# A nanobody against a RelE/ParE family toxin

The starting design was a nanobody modelled against a helical face and adjoining strand of a type II toxin-antitoxin system RelE/ParE family toxin from Planctomycetia. All structures and binding outcomes here were computed, not measured.

Target: MFEYEWLEPILDKLTRIYVSLDVPSRDRMAGAVEGFNARLASEPLDVGESRVGGYRVAFVSVLMITFHVNLTTRRVRVTDVIRFGR

Starting nanobody: QVQLQESGGGLVQPGGSLRLSCAASGDIFKIYNMGWYRQAPGHQRELVAVKMSSGSAIYTESVKGRFTISRDNARKMVYLQMNSLKPEDTAVYYCNALIERKTPGGTVLYYYWGQGTQVTVSS

Predicted structure:
Amino acid sequence: MFEYEWLEPILDKLTRIYVSLDVPSRDRMAGAVEGFNARLASEPLDVGESRVGGYRVAFVSVLMITFHVNLTTRRVRVTDVIRFGR
Amino acid sequence: QVQLQESGGGLVQPGGSLRLSCAASGDIFKIYNMGWYRQAPGHQRELVAVKMSSGSAIYTESVKGRFTISRDNARKMVYLQMNSLKPEDTAVYYCNALIERKTPGGTVLYYYWGQGTQVTVSS
């Protein structure tokens, strides 16, 4: 099992995206993020596509999420989120 | 295991004021943001205001200058001071929070909702 965290400034970005969506889209995004978090906790290397330096990028609902997987400490850190698909 | 409880709703005349409170309790590791949404009959639930742990706040346009959101992090409370109330503010007001829990099965980061408190603005 991996321990994941979202950096606090990134949660602020997530909230700004959340409040910008209509009601059905908010519910869908919240559910998708919950599923993404569960996948980070279990098998983060199966999530998204690899980048340099242990970073990965996933597309989750309207979001593009960047995260780092540290295999030595078994920690995942979400380091960016942006709205994808305007 | 996480509960959000609203209070402070009621009947008030146009131009009046109310202060809503919401207390978070239960198995909480960290609260990232807390906010207020409202729903009038025949309408979708809409954002009113959200206060982030960073201190930033976002308000829907129709309440700017009239409503103020604040937090007491030590008490796990969020408040909504509603001034200059109008009949169009009549709605059920719901507390919402993004809350992290540490469970035996791992971290859970989830949006939680309260049950709502009625605000009625009528002469």
């Amino acid at each position: 099992m991996f321990e994941y965290e979202w950096l606090e400034p990134i949660l602020d970005k997530l909230t700004r995206i959340y409040v910008s969506l209509d009601v059905p889209s908010r519910d869908r995004m919240a559910g998708a993020v919950e599923g993404f978090n569960a996948r980070l906790a279990s098998e983060p290397l199966d999530v998204g596509e690899s980048r340099v330096g242990g970073y990965r990028v996933a597309f989750v609902s309207v979001l593009m999420i960047t995260f780092h997987v540290n295999l030595t400490t078994r920690r995942v850190r979400v380091t960016d989120v942006i709205r994808f698909g305007r | 295991q996480v509960q959000l409880q609203e209070s402070g709703g009621g009947l008030v005349q146009p131009g009046g004021s109310l202060r809503l409170s919401c207390a978070a309790s239960g198995d909480i590791f960290k609260i990232y943001n807390m906010g207020w949404y409202r729903q009038a009959p025949g309408h979708q639930r809409e954002l009113v205001a959200v206060k982030m742990s960073s201190g930033s706040a976002i308000y829907t346009e129709s309440v700017k200058g009239r409503f103020t959101i604040s937090r007491d992090n030590a008490r796990k409370m969020v408040y909504l001071q509603m001034n200059s109330l109008k009949p169009e503010d009549t709605a059920v007001y719901y507390c919402n929070a993004l809350i992290e829990r540490k469970t035996p099965g791992g971290t859970v980061l989830y949006y939680y909702w309260g049950q709502g408190t009625q605000v009625t603005v009528s002469s």

Numbering is sequential along each chain, not by an antibody scheme. CDR1 and CDR2 lay along the target helix bearing Glu8, Leu11, Asp12 and Thr15, while the framework met target Val19 and Val23. CDR3 stretched from target Tyr4 and Trp6 on the strand to Tyr18, Ala30 and Glu34 on the helices.

## CDR3 and its flanking loops

Trial 1, G105I/L109S, changed two CDR3 residues: Gly105 grazed target Met1, and Leu109 rested against target Trp6. The pair was predicted to impair binding severely, and no reliable pose emerged. Serine probably covers an indole poorly, though the bulkier isoleucine may have contributed.

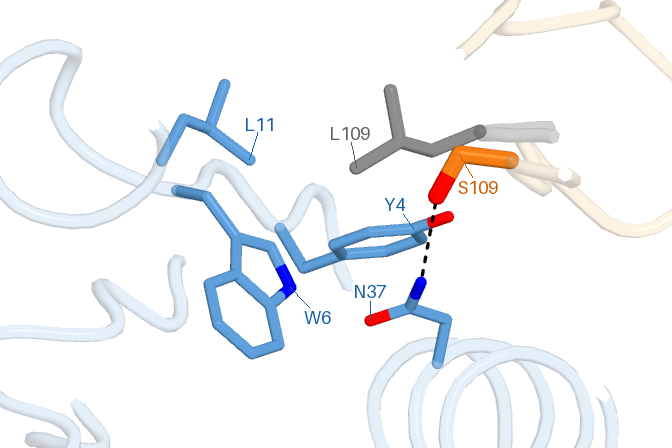
L109S near target Tyr4, Trp6, Leu11 and Asn37, with the old side chain gray, the new one orange and target residues blue. The close-ups each come from a single predicted structure, whose polar contacts are dashed; the text goes by what most predictions agree on, which may be fewer bonds.

In trial 2, S56R/T107G, CDR2 Ser56 had brushed target Arg16, while CDR3 Thr107 lay against target Tyr4 and made a backbone hydrogen bond to it. Binding was predicted to be impaired, with the pose uncertain. Arginine may repel arginine, and glycine may loosen the loop.

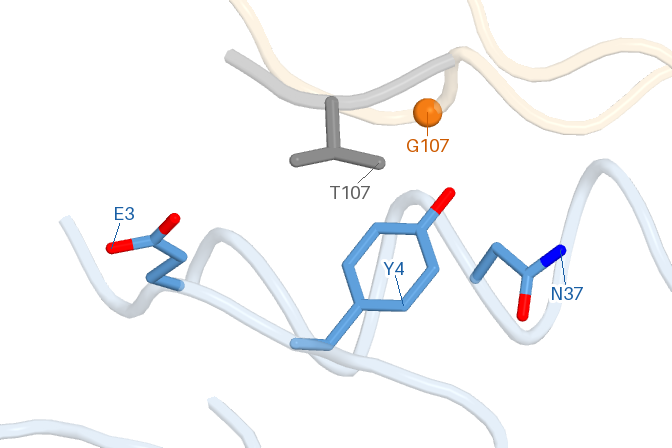
T107G, overlaid on the earlier pose, near target Glu3, Tyr4 and Asn37.

Trial 3, I58M/Y111L, replaced CDR2 Ile58, against target Arg16 and Val19, and CDR3 Tyr111, against target Tyr18 and Ala30. Predicted binding was badly impaired. No dependable pose remained, but leucine may be too short to replace the ring.

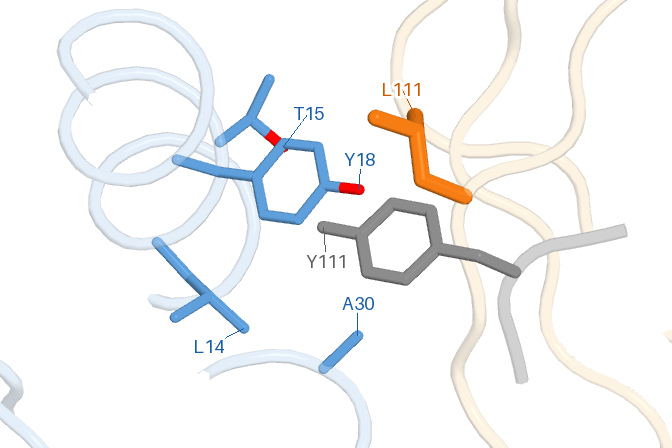
Y111L near target Leu14, Thr15, Tyr18 and Ala30.

Trial 4, Y32K/T107S, removed the CDR1 ring on target Leu11 and the threonine methyl beside target Tyr4. This was predicted to impair binding and left the placement unresolved. Either loss of nonpolar surface could explain it.

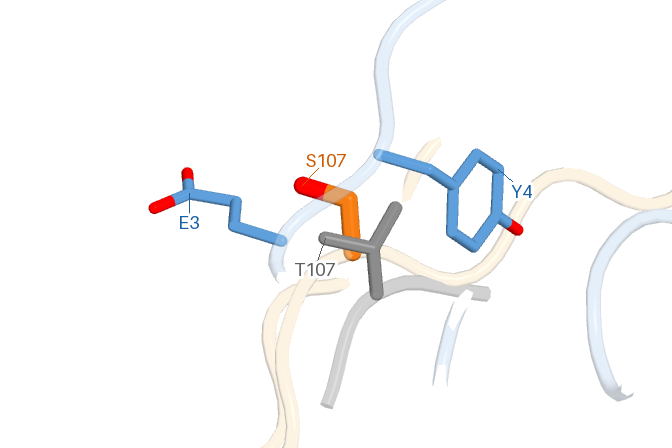
T107S near target Glu3 and Tyr4.

Trial 5, Y32D/Y110H, again took the ring off target Leu11 and changed CDR3 Tyr110, which leaned on and hydrogen-bonded to target Glu34. The prediction was a large impairment, without a trustworthy pose. Aspartate seems ill suited to a leucine flanked by acids.

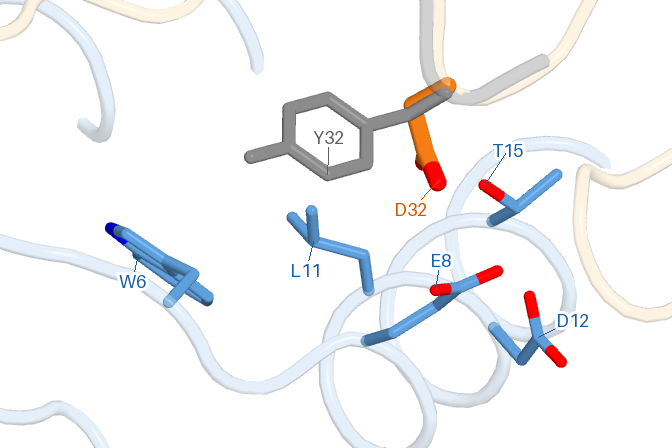
Y32D, overlaid on the earlier pose, near target Trp6, Glu8, Leu11, Asp12 and Thr15.

Trial 6, V108P/Y111V, altered CDR3 Val108, marginally touching target Tyr4, and the ring against target Tyr18 and Ala30. It was predicted to impair binding greatly, and the pose was uncertain. Valine, like leucine, probably lacks the reach, and proline may distort the loop.

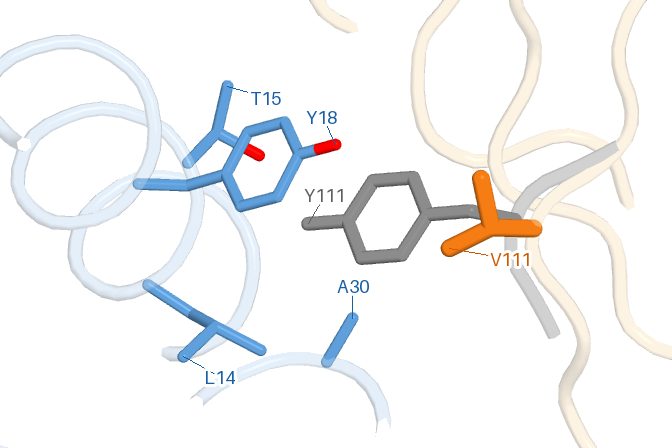
Y111V, overlaid on the earlier pose, near target Leu14, Thr15, Tyr18 and Ala30.

## Around the target's acidic residues

Trial 7, S53D/S54N, replaced CDR2 serines hydrogen-bonded to target Glu8 and Asp12, respectively. Binding was predicted to be strongly impaired, and the nanobody could not be placed reliably. A carboxylate beside these acids is the likeliest cause.

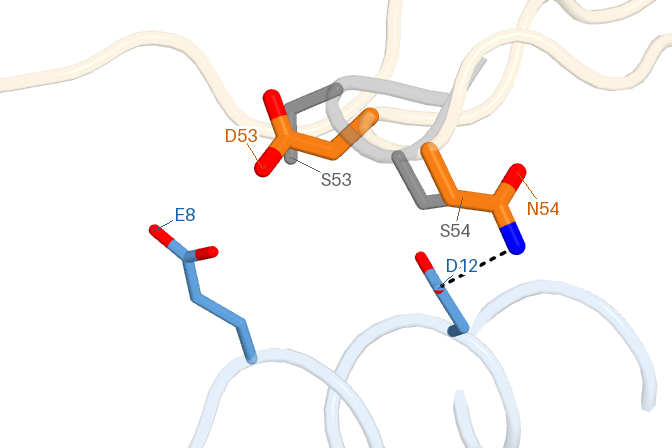
S53D/S54N near target Glu8 and Asp12.

Trial 8, K30Y/Y110H, changed CDR1 Lys30, salt-bridged to target Glu8, and the tyrosine on target Glu34. Predicted binding was essentially unchanged, and the starting design stayed. Tyr30 only skimmed Glu8, while His110 kept the packing and hydrogen bond with Glu34. The salt bridge thus looked dispensable, and Y32D the likelier problem in trial 5.

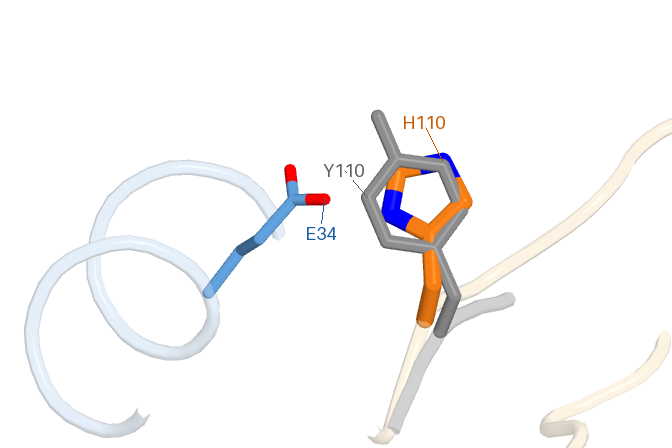
Y110H beside target Glu34.

In trial 9, S53T/V108S, the old residues had hydrogen-bonded to target Glu8 and brushed target Tyr4, respectively. The pair was predicted to improve binding and became the best design so far. Thr53 engaged target Asp12 through side-chain and backbone hydrogen bonds, while Ser108 still only brushed Tyr4. Binder Ser54 gained a backbone bond to Asp12, and binder Asn33 and Leu98 engaged target Leu11, although Tyr111 left target Ala30. Threonine's branching may have settled CDR2, but neither substitution was tested alone.

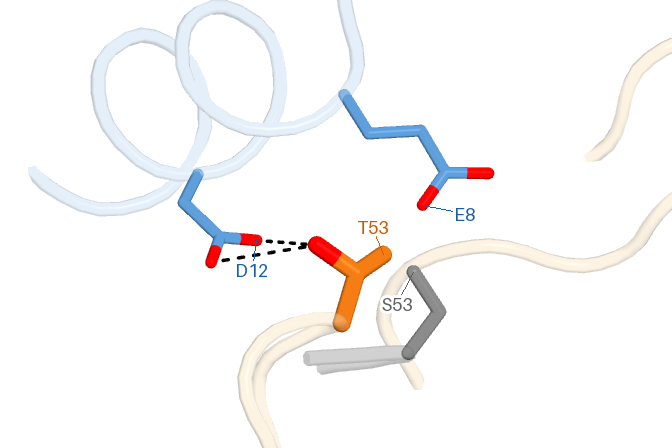
S53T near target Glu8 and Asp12.

Trial 10, K30R/Y32K, replaced the lysine paired with target Glu8 and the tyrosine now against target Glu8 and Leu11. A steep impairment of binding was predicted. Arg30 made no lasting contact, and Lys32 took over the salt bridge and still touched Leu11. Binder Asn33 and Leu98 lost Leu11, however, suggesting that the ring had organized this patch.

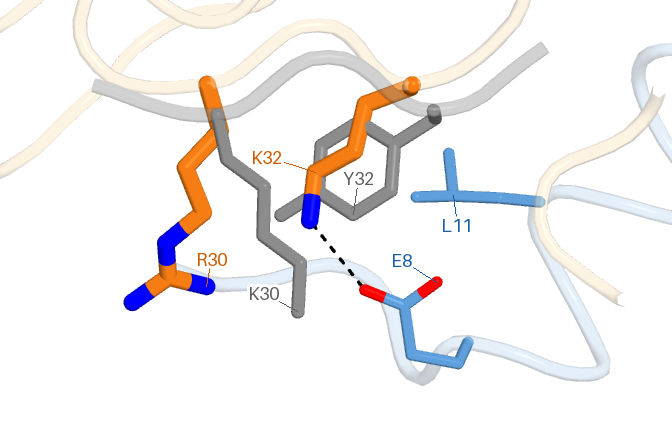
K30R/Y32K near target Glu8 and Leu11.

## The target's strand and neighbouring helix

Trial 11, T53S/L109D, reverted the threonine bonded to target Asp12 and replaced the leucine on target Trp6. It was predicted to impair binding heavily and yielded no credible pose. Aspartate, like serine earlier, probably cannot supply the hydrophobic cover Trp6 favors.

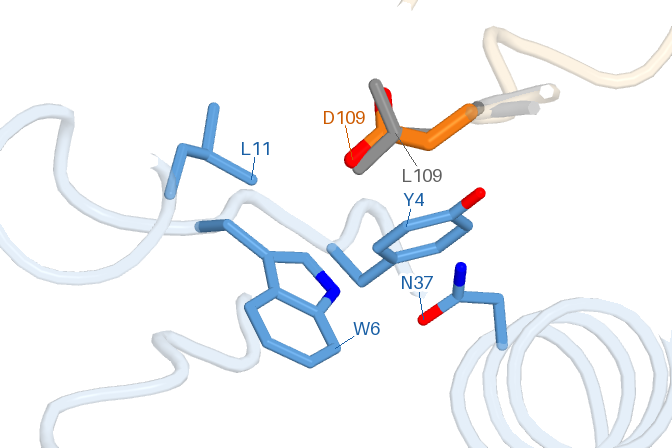
L109D, overlaid on the earlier pose, near target Tyr4, Trp6, Leu11 and Asn37.

Trial 12, E100R/K102R, changed CDR3 Glu100, which had no persistent contact, and Lys102, by now only grazing target Glu3. Binding was predicted to improve, and both arginines were carried forward. Arg100 lay against target Tyr4, while Arg102 found no stable partner. Binder Asn33 switched its bond from target Leu11 to Asp12, and Thr107 lost its packing against Tyr4. The new contact and more positive charge near an acidic strand may both have helped.

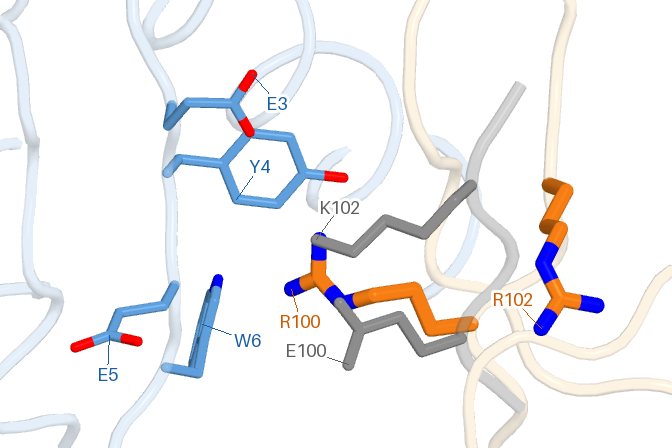
E100R/K102R near target Glu3, Tyr4, Glu5 and Trp6.

Trial 13, R100P/T107I, changed the arginine against target Tyr4 and the threonine whose backbone bonded to it. Predicted binding was sharply impaired, with no convincing pose. Proline removes the long side chain and may bend CDR3 away from the strand, while isoleucine's part is unclear.

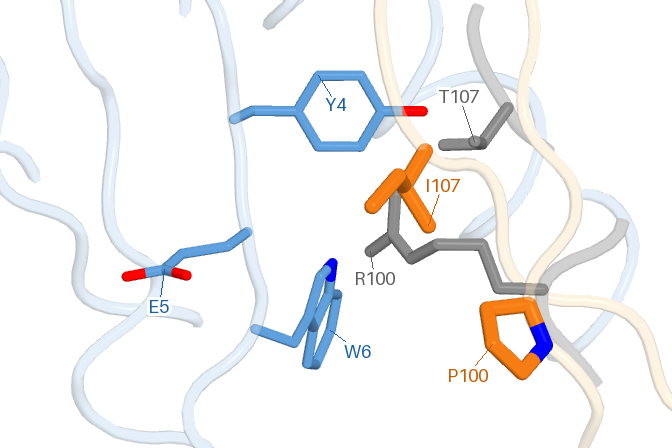
R100P/T107I near target Tyr4, Glu5 and Trp6.

## Contacts along the helices

Trial 14, T53S/S108E, replaced the threonine on target Asp12 and Ser108, now hydrogen-bonded to target Glu34. The pair was predicted to impair binding greatly. Ser53 still hydrogen-bonded to Asp12 but lacked the backbone bond and packing, Glu108 only brushed target Tyr4, and binder Arg100 left that ring. Both the missing methyl and repulsion from Glu34 could have contributed.

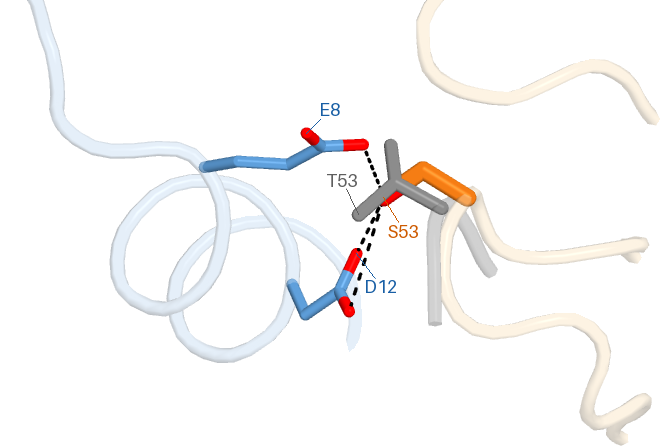
T53S near target Glu8 and Asp12.

In trial 15, T53E/Y110F, the threonine had held target Asp12, and the tyrosine lay against target Ala30 and Glu34. Binding was predicted to be severely impaired. Glu53 sat close to target Glu8, binder Asn33 and Ser54 lost bonds to Asp12, and Phe110 retained only Glu34. Repulsion probably unsettled CDR2, as suspected with aspartate.

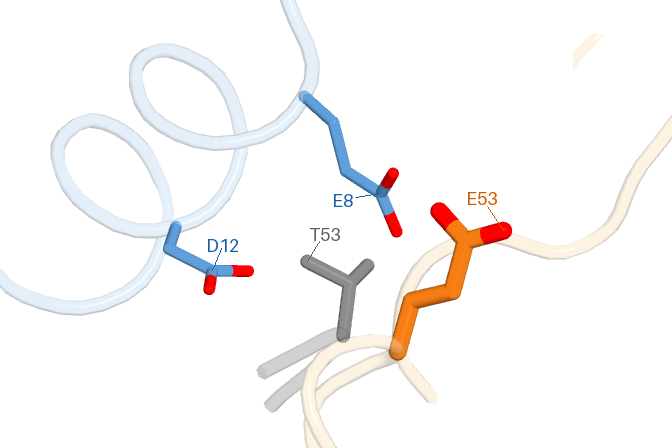
T53E near target Glu8 and Asp12.

Trial 16, Y32K/Y110F, changed the tyrosines on target Glu8 and Leu11 and on target Ala30 and Glu34. Here the predicted impairment was large. Phe110 kept its contacts, while Lys32 touched Leu11 and paired with Glu8 as binder Lys30 lost that bridge and Asn33 lost target Asp12. Lysine apparently traded one salt bridge for another at the cost of the ring.

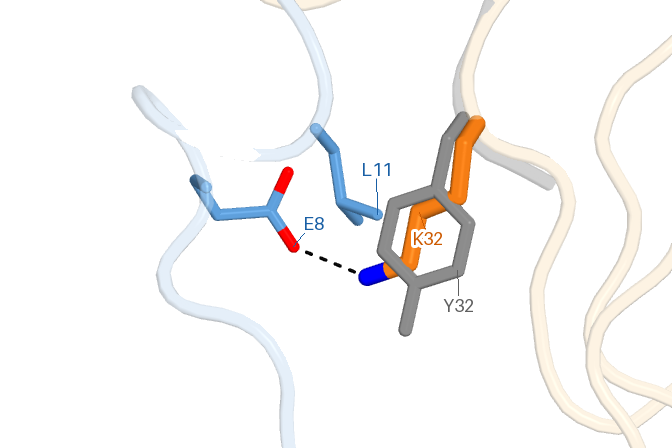
Y32K near target Glu8 and Leu11.

Trial 17, M52Y/Y110F, replaced CDR2 Met52, lying across target Asp12, Thr15 and Arg16, and the tyrosine on target Ala30 and Glu34. It was predicted to improve binding and became the best design so far. Both new residues kept the same partners, so the contacts do not explain the gain. A broad, rigid tyrosine may cover the helix better than methionine. Phe110 was evidently tolerated, pointing to T53E and Y32K in the preceding trials.

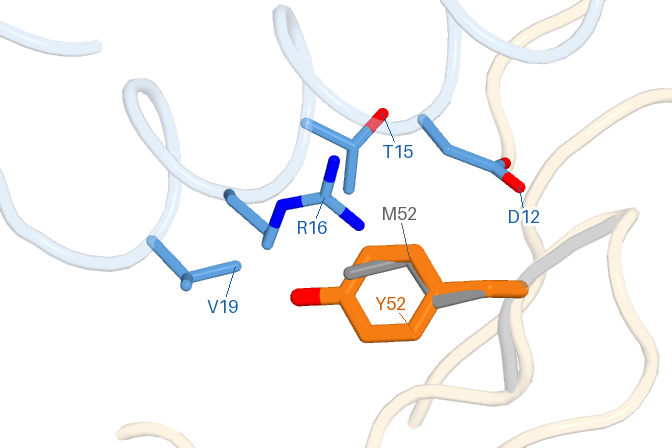
M52Y near target Asp12, Thr15, Arg16 and Val19.

Trial 18, K30P/Y32R, changed the lysine bridging to target Glu8 and the tyrosine against target Glu8 and Leu11. Predicted binding was badly impaired, and no reliable pose formed. Another charged residue probably failed to replace the ring, and proline may have strained CDR1.

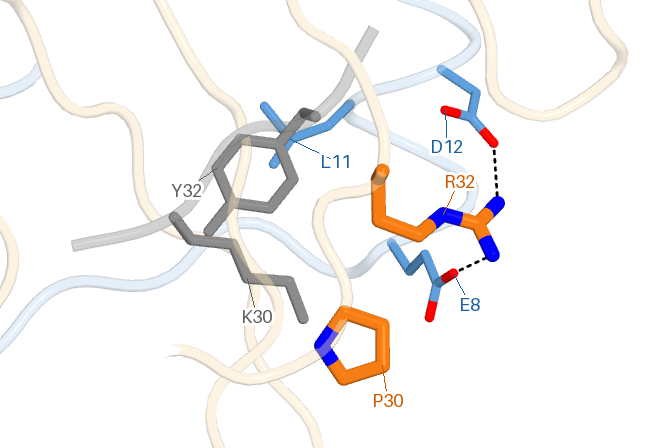
K30P/Y32R near target Glu8, Leu11 and Asp12.

## What the target favors

The best design overall came from trial 17 and carried M52Y/S53T/E100R/K102R/V108S/Y110F. It was predicted to bind far better than the start, with a confidently modelled interface.

Final nanobody: QVQLQESGGGLVQPGGSLRLSCAASGDIFKIYNMGWYRQAPGHQRELVAVKYTSGSAIYTESVKGRFTISRDNARKMVYLQMNSLKPEDTAVYYCNALIRRRTPGGTSLFYYWGQGTQVTVSS

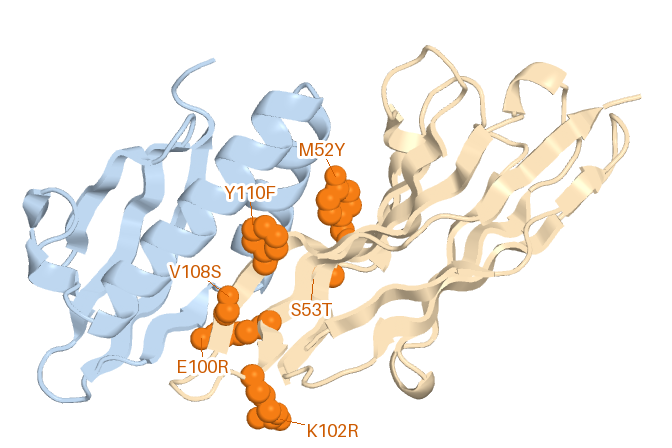
The final complex, target pale blue and binder pale orange, with side chains that differ from the start as orange spheres.

Substitutions came in pairs, so individual preferences remain inferences. The predictions favor binder Tyr32 over target Leu11, Tyr52 across target Asp12, Thr15 and Arg16, and small polar residues around Asp12: Asn33, Thr53 and Ser54. In CDR3 they favor Arg100 and Thr107 at target Tyr4, Ser108 bonding to target Glu34, hydrophobic Leu109, a ring at 110 beside Glu34, and Tyr111 against target Tyr18. They disfavor charges at binder position 32, acids at 53 and 108, polar residues at 109, smaller aliphatics at 111, and probably prolines in the contacting loops. Despite the target's many acids, a salt bridge appeared to be no replacement for a well-seated ring.